User: How can a binder grip a surface where greasy patches sit among charges and exposed loop backbone? The target is bacterial shikimate kinase: MNKEKKNIFLIGFMGAGKSTIARAIKQKLGYPVVEMDERIVKEQGMPISKIFETYGELYFRELETKLIQSLNQQEPTIVSCGGGVAMRQENVDCMRDGGSVVFLTATPQTIYERVKNSTDRPLLNGHMNVAYISELMEVRRPKYEAAADILVATDGKTKEEIAEEIIGRLEE

The starting minibinder is: MKFTEEEIKEKYIELIEEMLEEKEKLPKKLVKFLEDILEEVKEFNPDPSEVYFFLTMNADPFGLGDLEYKAKELYEESIEN

Structure prediction before any mutation:
């Protein structure tokens, strides 16, 4: 019989709105939200940078994998994934075993606008511009696309619209 | 309360210098941008959110995850006051 849990794993770049959208989905489905990095900090009793310093990067990456495995043994959960989670195939396989992987996409322009927020001045005197952000996003995009079950664009949409789109596509 | 503005500035400088210790492993465009930003941080007090975004967006794609989390944690401390 199908043993798959109905976890919803959100991946994507910083600025794509993973945490905001996770909360919007929770309001509609009633599932708990887990922020992976915050959960690891809570369970380890120390900041992640201290984990790296004390135990090394591989140890931290194993904590990420173990957390995904643990979440697959619990009730359906909305999971906001840390940026490195989808870069390891072991994690992708674990996420797909327990749920659906949703890549929240945004254009470099949208990410730039979200970061600059309440000011019109160029980020860092123009050093962090849209073209540069685009270059950085392309480094990771193939891995995010390969990990994802669905891609959901966030540009020009409210968090409620994005949450409804995710839920609707996952119910199909 | 935790750090003065000058202490936060020094910590951002340390983070950028730490990234530059790995410069032979980095794309040349990134090295140039880090060197330019280092001069900006030394001469100005840029908004912590801008520095945090810059360091995070650059650290993550290039496997500098330790520096990404250090930048995130410094930013969180900078807004506690």
């Amino acid at each position: 019989m199908n043993k798959e849990k109905k976890n919803i794993f959100l991946i994507g770049f910083m600025g794509a709105g993973k945490s905001t959208i996770a909360r919007a989905i929770k309001q509609k489905l009633g599932y708990p939200v887990v922020e992976m990095d915050e959960r690891i900090v809570k369970e380890q009793g120390m900041p992640i940078s201290k984990i790296f310093e004390t135990y090394g990067e591989l140890y931290f990456r194993e904590l990420e994998t173990k957390l995904i495995q643990s979440l697959n043994q619990q009730e359906p959960t909305i999971v906001s994934c840390g940026g490195g989670v989808a870069m390891r195939q072991e994690n992708v396989d674990c996420m797909r075993d327990g749920g659906s992987v949703v890549f929240l996409t945004a254009t470099p322009q949208t990410i730039y606008e979200r970061v600059k927020n309440s000011t019109d001045r160029p980020l860092l005197n123009g050093h962090m511009n849209v073209a540069y952000i685009s270059e950085l996003m392309e480094v990771r995009r193939p891995k995010y696309e390969a990990a994802a079950d669905i891609l959901v664009a966030t540009d020009g949409k409210t968090k409620e619209e994005i949450a409804e789109e995710i839920i609707g596509r996952l119910e199909e | 309360m935790k750090f003065t503005e000058e202490e936060i500035k020094e910590k951002y400088i340390e983070l950028i210098e730490e990234m530059l210790e790995e410069k032979e492993k980095l794309p040349k465009k990134l090295v140039k941008f880090l060197e330019d930003i280092l001069e900006e941080v030394k001469e100005f007090n840029p908004d912590p959110s801008e520095v945090y975004f810059f360091l995070t967006m650059n650290a993550d794609p290039f496997g500098l995850g330790d520096l990404e989390y250090k930048a995130k944690e410094l930013y969180e401390e900078s807004i506690e006051n």

Reply: It must cover nonpolar side chains while giving polar groups partners. All structures and binding effects here are computed, not measured, and may be mistaken. Mutations refer to the binder; contact partners belong to the target. Each step is compared with the incumbent, the best design so far.

User: Binder Asp36 grazes His127, Met57 touches Met14 and Leu136, Asp60 salt-bridges Arg140, and Pro61 meets Leu136 and Val139. Does D36E/M57Q/D60Q/P61V reduce affinity?

Reply: No, predicted affinity increases, making this the incumbent. Glu36 packs against His127, Gln57 keeps Met14, Gln60 keeps a backbone hydrogen bond to Arg140 without the salt bridge, and Val61 inherits proline's partners. No single mutation can be credited.

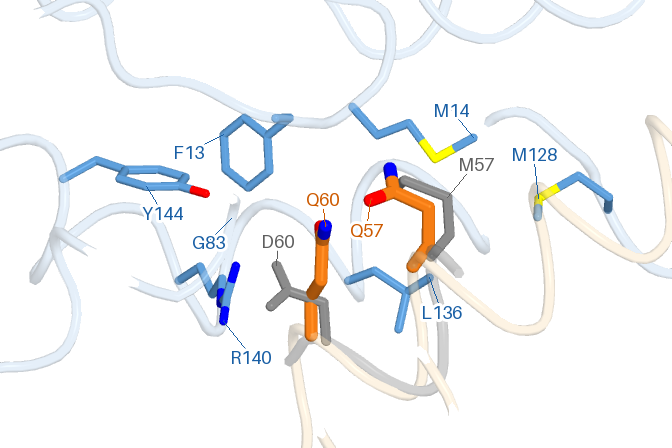
M57Q/D60Q near Met14, Leu136 and Arg140, with old side chains gray, new ones orange and target residues blue. The close-ups each come from a single predicted structure, whose polar contacts are dashed; the description keeps to bonds found in a majority of the models.

User: Val61 rests on Leu136 and Val139. Does V61I leave binding intact?

Reply: No, it impairs predicted binding. Isoleucine also reaches Arg140, but its extra bulk may crowd the site.

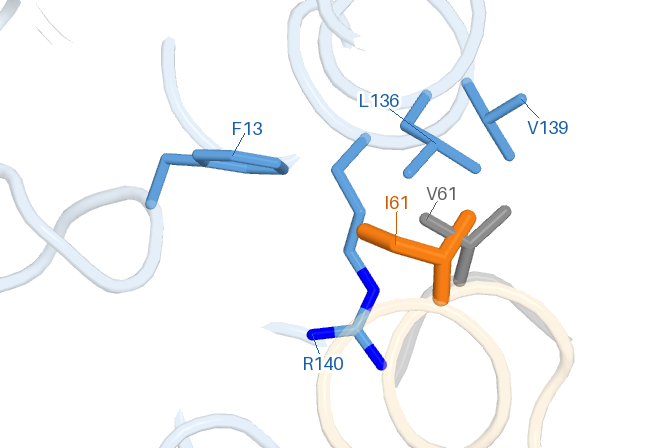
V61I beside Leu136, Val139 and Arg140.

User: With Val61 retained, and Glu73 hydrogen-bonding to Ser49 and the Ile48 backbone, is V61M/E73Q favourable or unfavourable?

Reply: Strongly unfavourable, by prediction. Met61 keeps valine's partners, but Gln73 has no stable contact. Neutral glutamine probably accepts those hydrogen bonds less well, though methionine may share the blame.

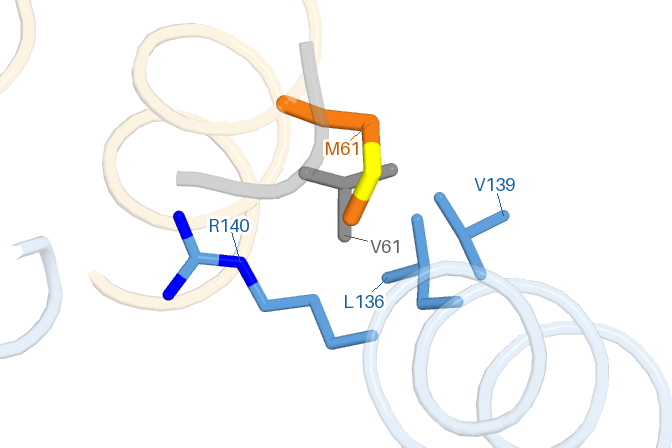
V61M beside Leu136, Val139 and Arg140.

User: Ile37 touches Leu124 and His127; Tyr69 hydrogen-bonds to Asp37 and packs against Ile48, Phe52 and Phe60. How does I37R/Y69F fare?

Reply: It is predicted to fare worse. Arg37 loses His127, and Phe69 keeps the nonpolar partners but loses Asp37, suggesting the hydroxyl matters.

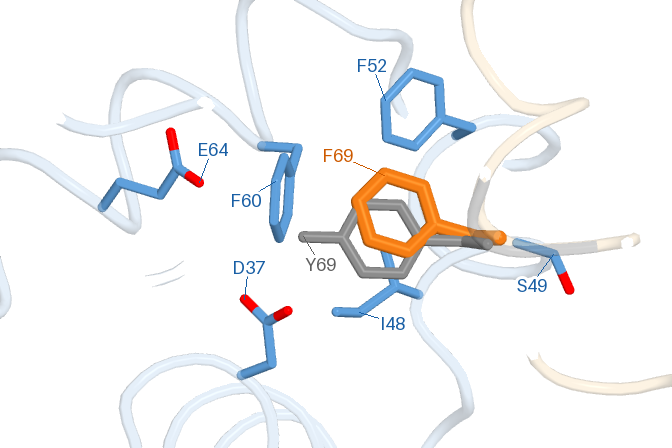
Y69F among Asp37, Ile48, Phe52 and Phe60.

User: Glu40 hydrogen-bonds to His127, Asp47 brushes Arg121, Gln60 holds Arg140, and Glu73 holds Ser49. What does E40D/D47P/Q60E/E73K do to recognition?

Reply: Modelled recognition suffers, and the binder shifts. Asp40 bonds to His127, Pro47 meets Pro122 and Glu60 adds Gly83, but Lys73 only skims Ser49. Losing that hydrogen-bond acceptor plausibly contributes.

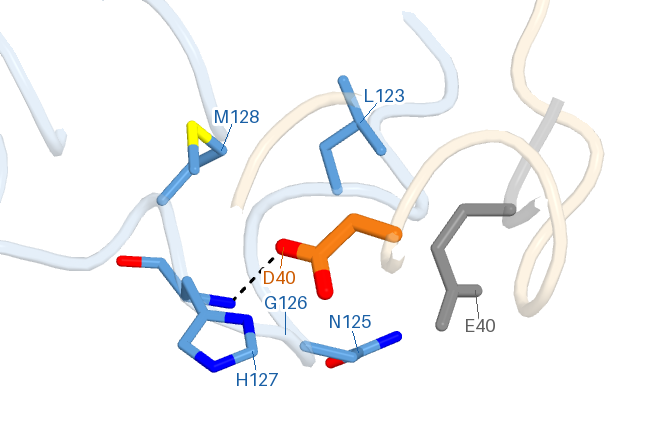
E40D near Leu123, Gly126 and His127.

User: Glu50 salt-bridges Arg121 and touches Leu123 and Leu124. Does E50Q reduce affinity?

Reply: No, computed affinity rises, and E50Q is carried forward. Gln50 packs against Leu123 and hydrogen-bonds to the Leu124 backbone, while binder Asn45 picks up Arg121. A neutral amide, able to both donate and accept, probably suits this loop better than a charge.

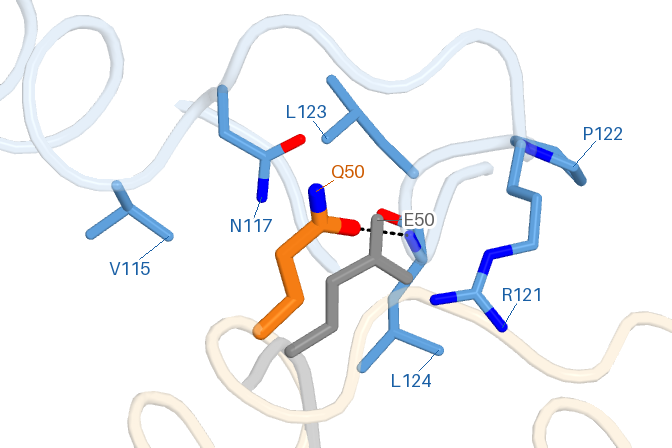
E50Q beside Arg121, Leu123 and Leu124.

User: Phe54 contacts Leu124, Met128, Tyr132 and Ile133. Does F54L leave binding intact?

Reply: Yes, predicted binding is essentially untouched, and the incumbent keeps phenylalanine. Leucine trades Ile133 for His127, so nonpolar bulk may matter more than aromaticity.

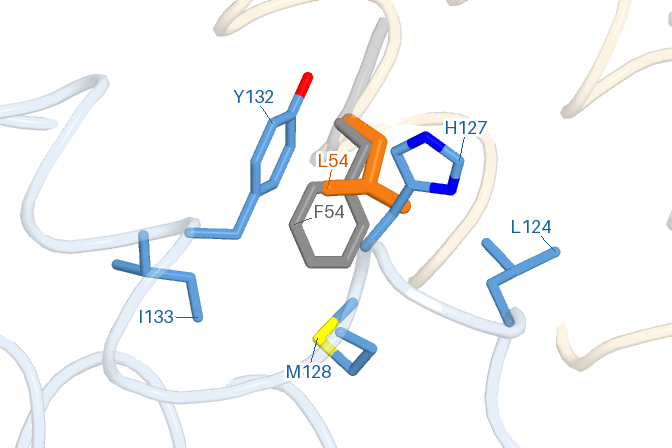
F54L among Leu124, His127, Met128, Tyr132 and Ile133.

User: Tyr52 touches Met14, and Phe53 nestles among Met14, Ile111, Val115 and Ile133. Is Y52I/F53Y favourable or unfavourable?

Reply: Very unfavourable in the predictions. Ile52 disengages; Tyr53 bonds to the Met14 backbone but loses Ile111 and Ile133. A hydroxyl may fit this greasy pocket poorly.

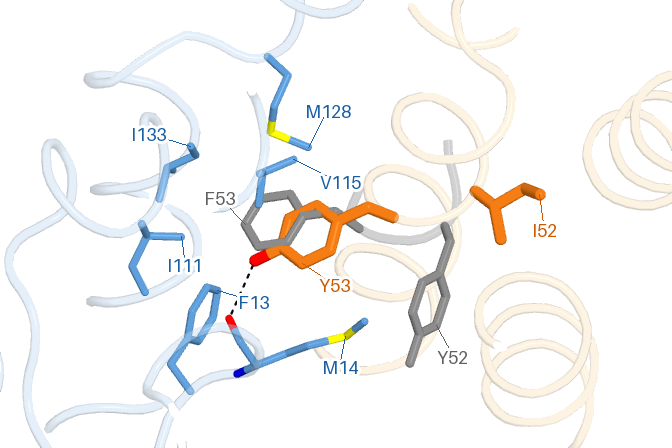
Y52I/F53Y near Met14, Ile111, Val115 and Ile133.

User: Thr56 contacts Met14, while Asp66 grazes Ser49 and Phe52. How does T56V/D66L fare?

Reply: It is predicted to fare better and becomes the incumbent. Val56 keeps Met14, Leu66 packs against Ser49 and Phe52, and binder Lys70 gains a salt bridge to Glu53. Both mutations put hydrocarbon beside nonpolar partners, which likely helps.

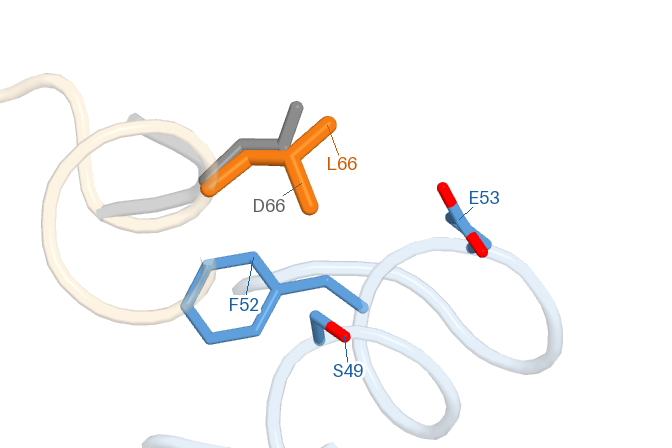
D66L beside Ser49, Phe52 and Glu53.

User: Glu22 has no lasting contact, and Asn45 makes a backbone hydrogen bond to Arg121. How does E22K/N45E affect recognition?

Reply: Predicted recognition suffers. Lys22 stays uninvolved and Glu45 keeps the bond. Binder Ile37 and Pro46 lose Leu123, but the contacts don't reveal why.

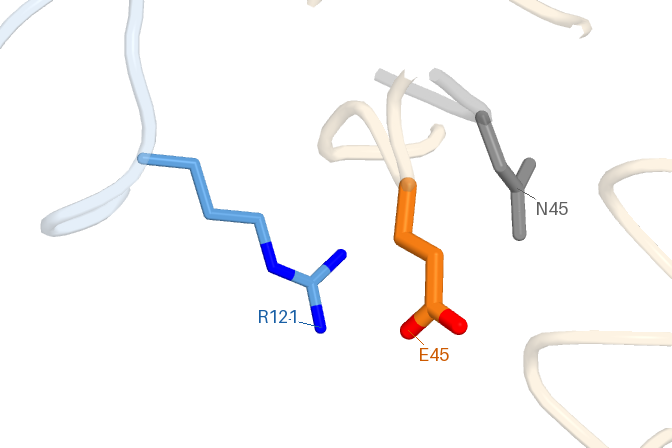
N45E beside Arg121.

User: Gln50 now hydrogen-bonds to the backbone of Val115, Lys116 and Leu123. Does Q50R reduce affinity?

Reply: Yes, modelled affinity decreases. Arginine bonds to Tyr112 instead and brings positive charge near Lys116. Lost backbone bonds and repulsion are likely causes.

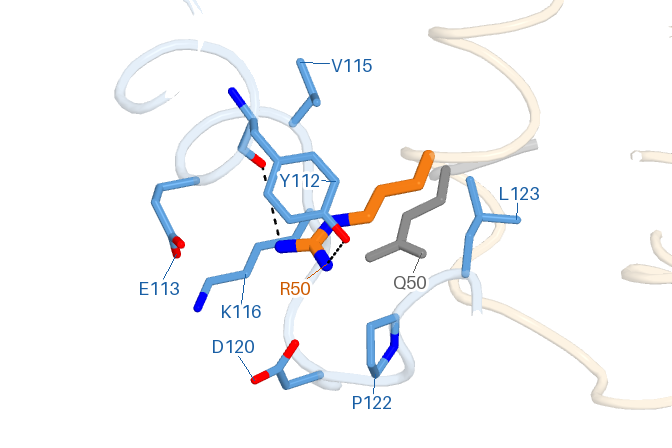
Q50R near Tyr112, Val115, Lys116 and Leu123.

User: Glu40 now touches Leu123 and bonds to the Leu124 and Asn125 backbone; Leu66 covers Ser49 and Phe52. Does E40M/L66V leave binding intact?

Reply: No, predicted binding weakens. Met40 keeps only Leu123, and Val66 only Phe52. Either the missing carboxylate or valine's shorter reach could explain it.

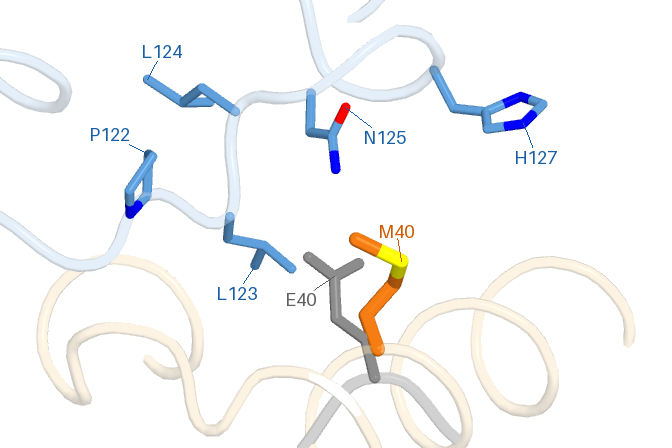
E40M beside Leu123, Leu124 and Asn125.

User: Pro48 grazes Arg121, Phe54 spans residues from Leu123 to Leu136, Asn58 hydrogen-bonds to Tyr132, and Gly65 brushes Phe52. Is P48A/F54M/N58L/G65F favourable or unfavourable?

Reply: Markedly unfavourable, as computed. Phe65 gains packing on Phe52 and Gly84, but Ala48 disengages, Met54 loses Ile133 and Leu136, and Leu58 cannot bond to Tyr132. Since Leu54 is tolerated, losing the ring alone seems an insufficient explanation.

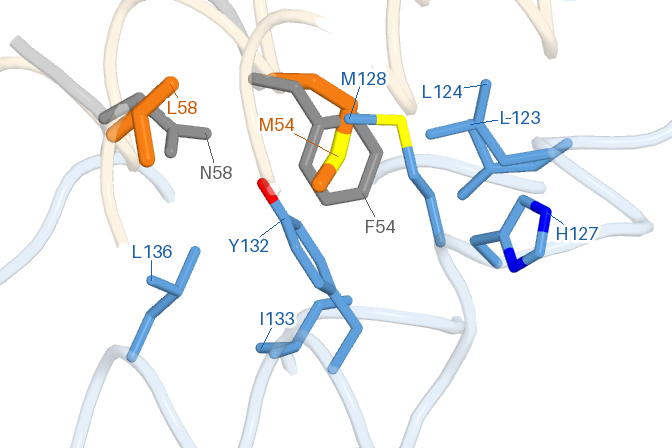
F54M/N58L near Met128, Tyr132, Ile133 and Leu136.

User: Glu76 has no regular partner on the target. How does E76D fare?

Reply: About equally, by prediction, and the incumbent stays. Asp76 also makes no stable contact, presumably why shortening matters little.

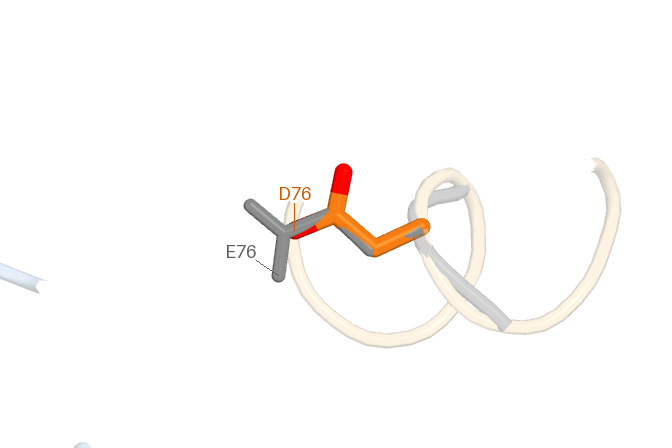
E76D, with no target residue close enough to draw.

User: Glu36 bonds to His127, Ile37 touches Leu123 and His127, and Glu40 and Gln50 bond to the target's loop backbone. How does E36I/I37K/E40R/Q50E affect recognition?

Reply: Predicted recognition suffers badly. Ile36 and Arg40 disengage, while Lys37 and Glu50 merely touch Leu124. Losing so many hydrogen bonds probably loosens the grip on the loop.

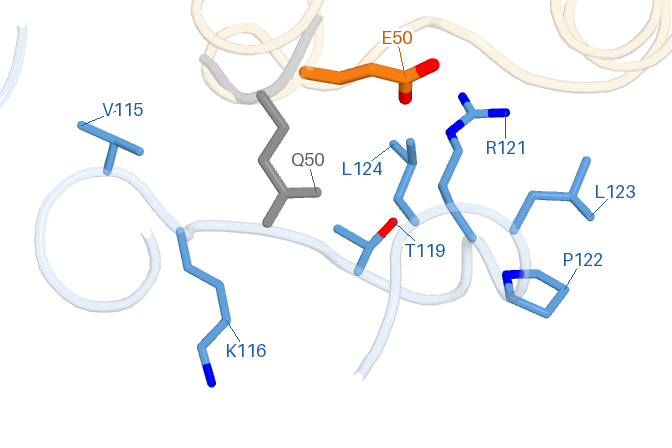
Q50E near Val115, Lys116, Leu123 and Leu124.

User: Phe53 fills the pocket by Ile111 and Ile133, and Glu73 bonds to Ile48 and Ser49. Does F53Y/E73F reduce affinity?

Reply: Yes, computed affinity drops sharply. Tyr53 again loses Ile133, and Phe73 exchanges hydrogen bonds for packing on Pro47. Both positions look demanding, though neither is tested alone.

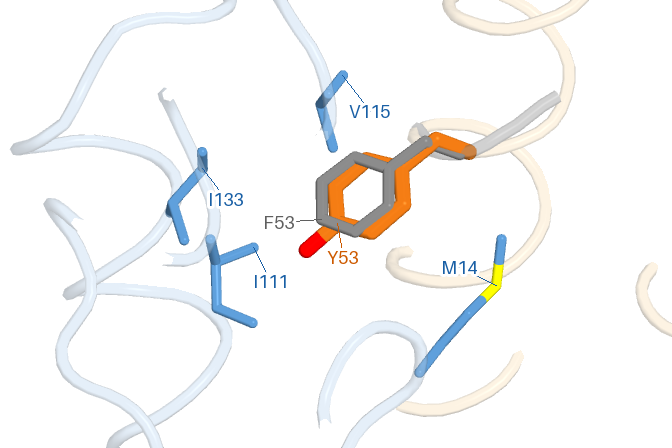
F53Y among Met14, Ile111, Val115 and Ile133.

User: Asn45 bonds to Arg121, Leu66 covers Ser49 and Phe52, Glu68 grazes Gly83, and Tyr69 bonds to Asp37. Does N45D/L66K/E68Y/Y69F leave binding intact?

Reply: No, predicted binding is severely impaired. Asp45 disengages, Lys66 and Tyr68 make only glancing contacts, and Phe69 still packs but cannot bond to Asp37. These losses probably add up.

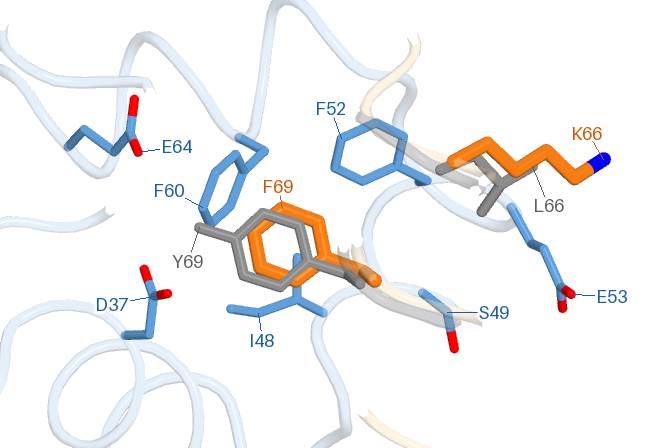
L66K/Y69F near Asp37, Ser49, Phe52 and Phe60.

User: Glu5 salt-bridges Arg121, Glu40 holds the loop backbone, Phe53 fills its pocket, and Gln57 touches Leu136. Is E5R/E40D/F53V/Q57A favourable or unfavourable?

Reply: Strongly unfavourable in the model. Ala57 keeps Leu136, but Arg5 loses the salt bridge, Asp40 loses its backbone bonds, and Val53 misses Ile111 and Ile133. Charge reversal and an underfilled pocket are plausible causes.

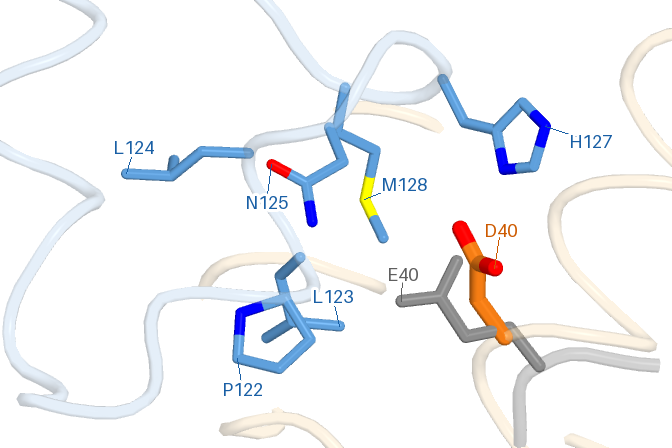
E40D near Leu123, Leu124, Asn125 and His127.

User: Which design comes out best?

Reply: The one carrying D36E/E50Q/T56V/M57Q/D60Q/P61V/D66L, predicted to bind far better than the start, with a confidently modelled interface: MKFTEEEIKEKYIELIEEMLEEKEKLPKKLVKFLEEILEEVKEFNPDPSQVYFFLVQNAQVFGLGLLEYKAKELYEESIEN

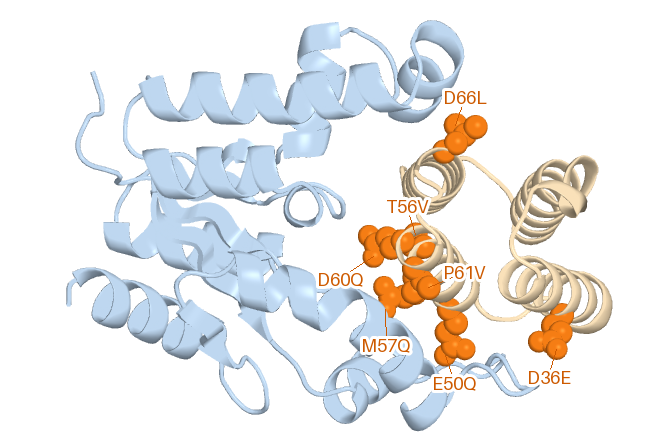
The final complex, target pale blue and binder pale orange, with side chains that differ from the start as orange spheres.

User: What does this target want from a binder?

Reply: The predictions favor a nonpolar centre: binder Phe53 against Met14, Ile111, Val115 and Ile133, phenylalanine or leucine at 54, and compact Val61 against Leu136 and Val139. Val56 by Met14 and Leu66 by Phe52 help as a pair.

Around that centre, they favor precise hydrogen bonds: neutral Gln50 and acidic Glu40 to the loop backbone, Tyr69 to Asp37, and Glu73 to Ile48 and Ser49.

They disfavor charge at binder position 50 and extra bulk at 61. Less certainly, because these mutations come in combinations, they argue against tyrosine or valine at 53, positive charge at 37, and removing the hydrogen-bonding groups at 40, 69 or 73.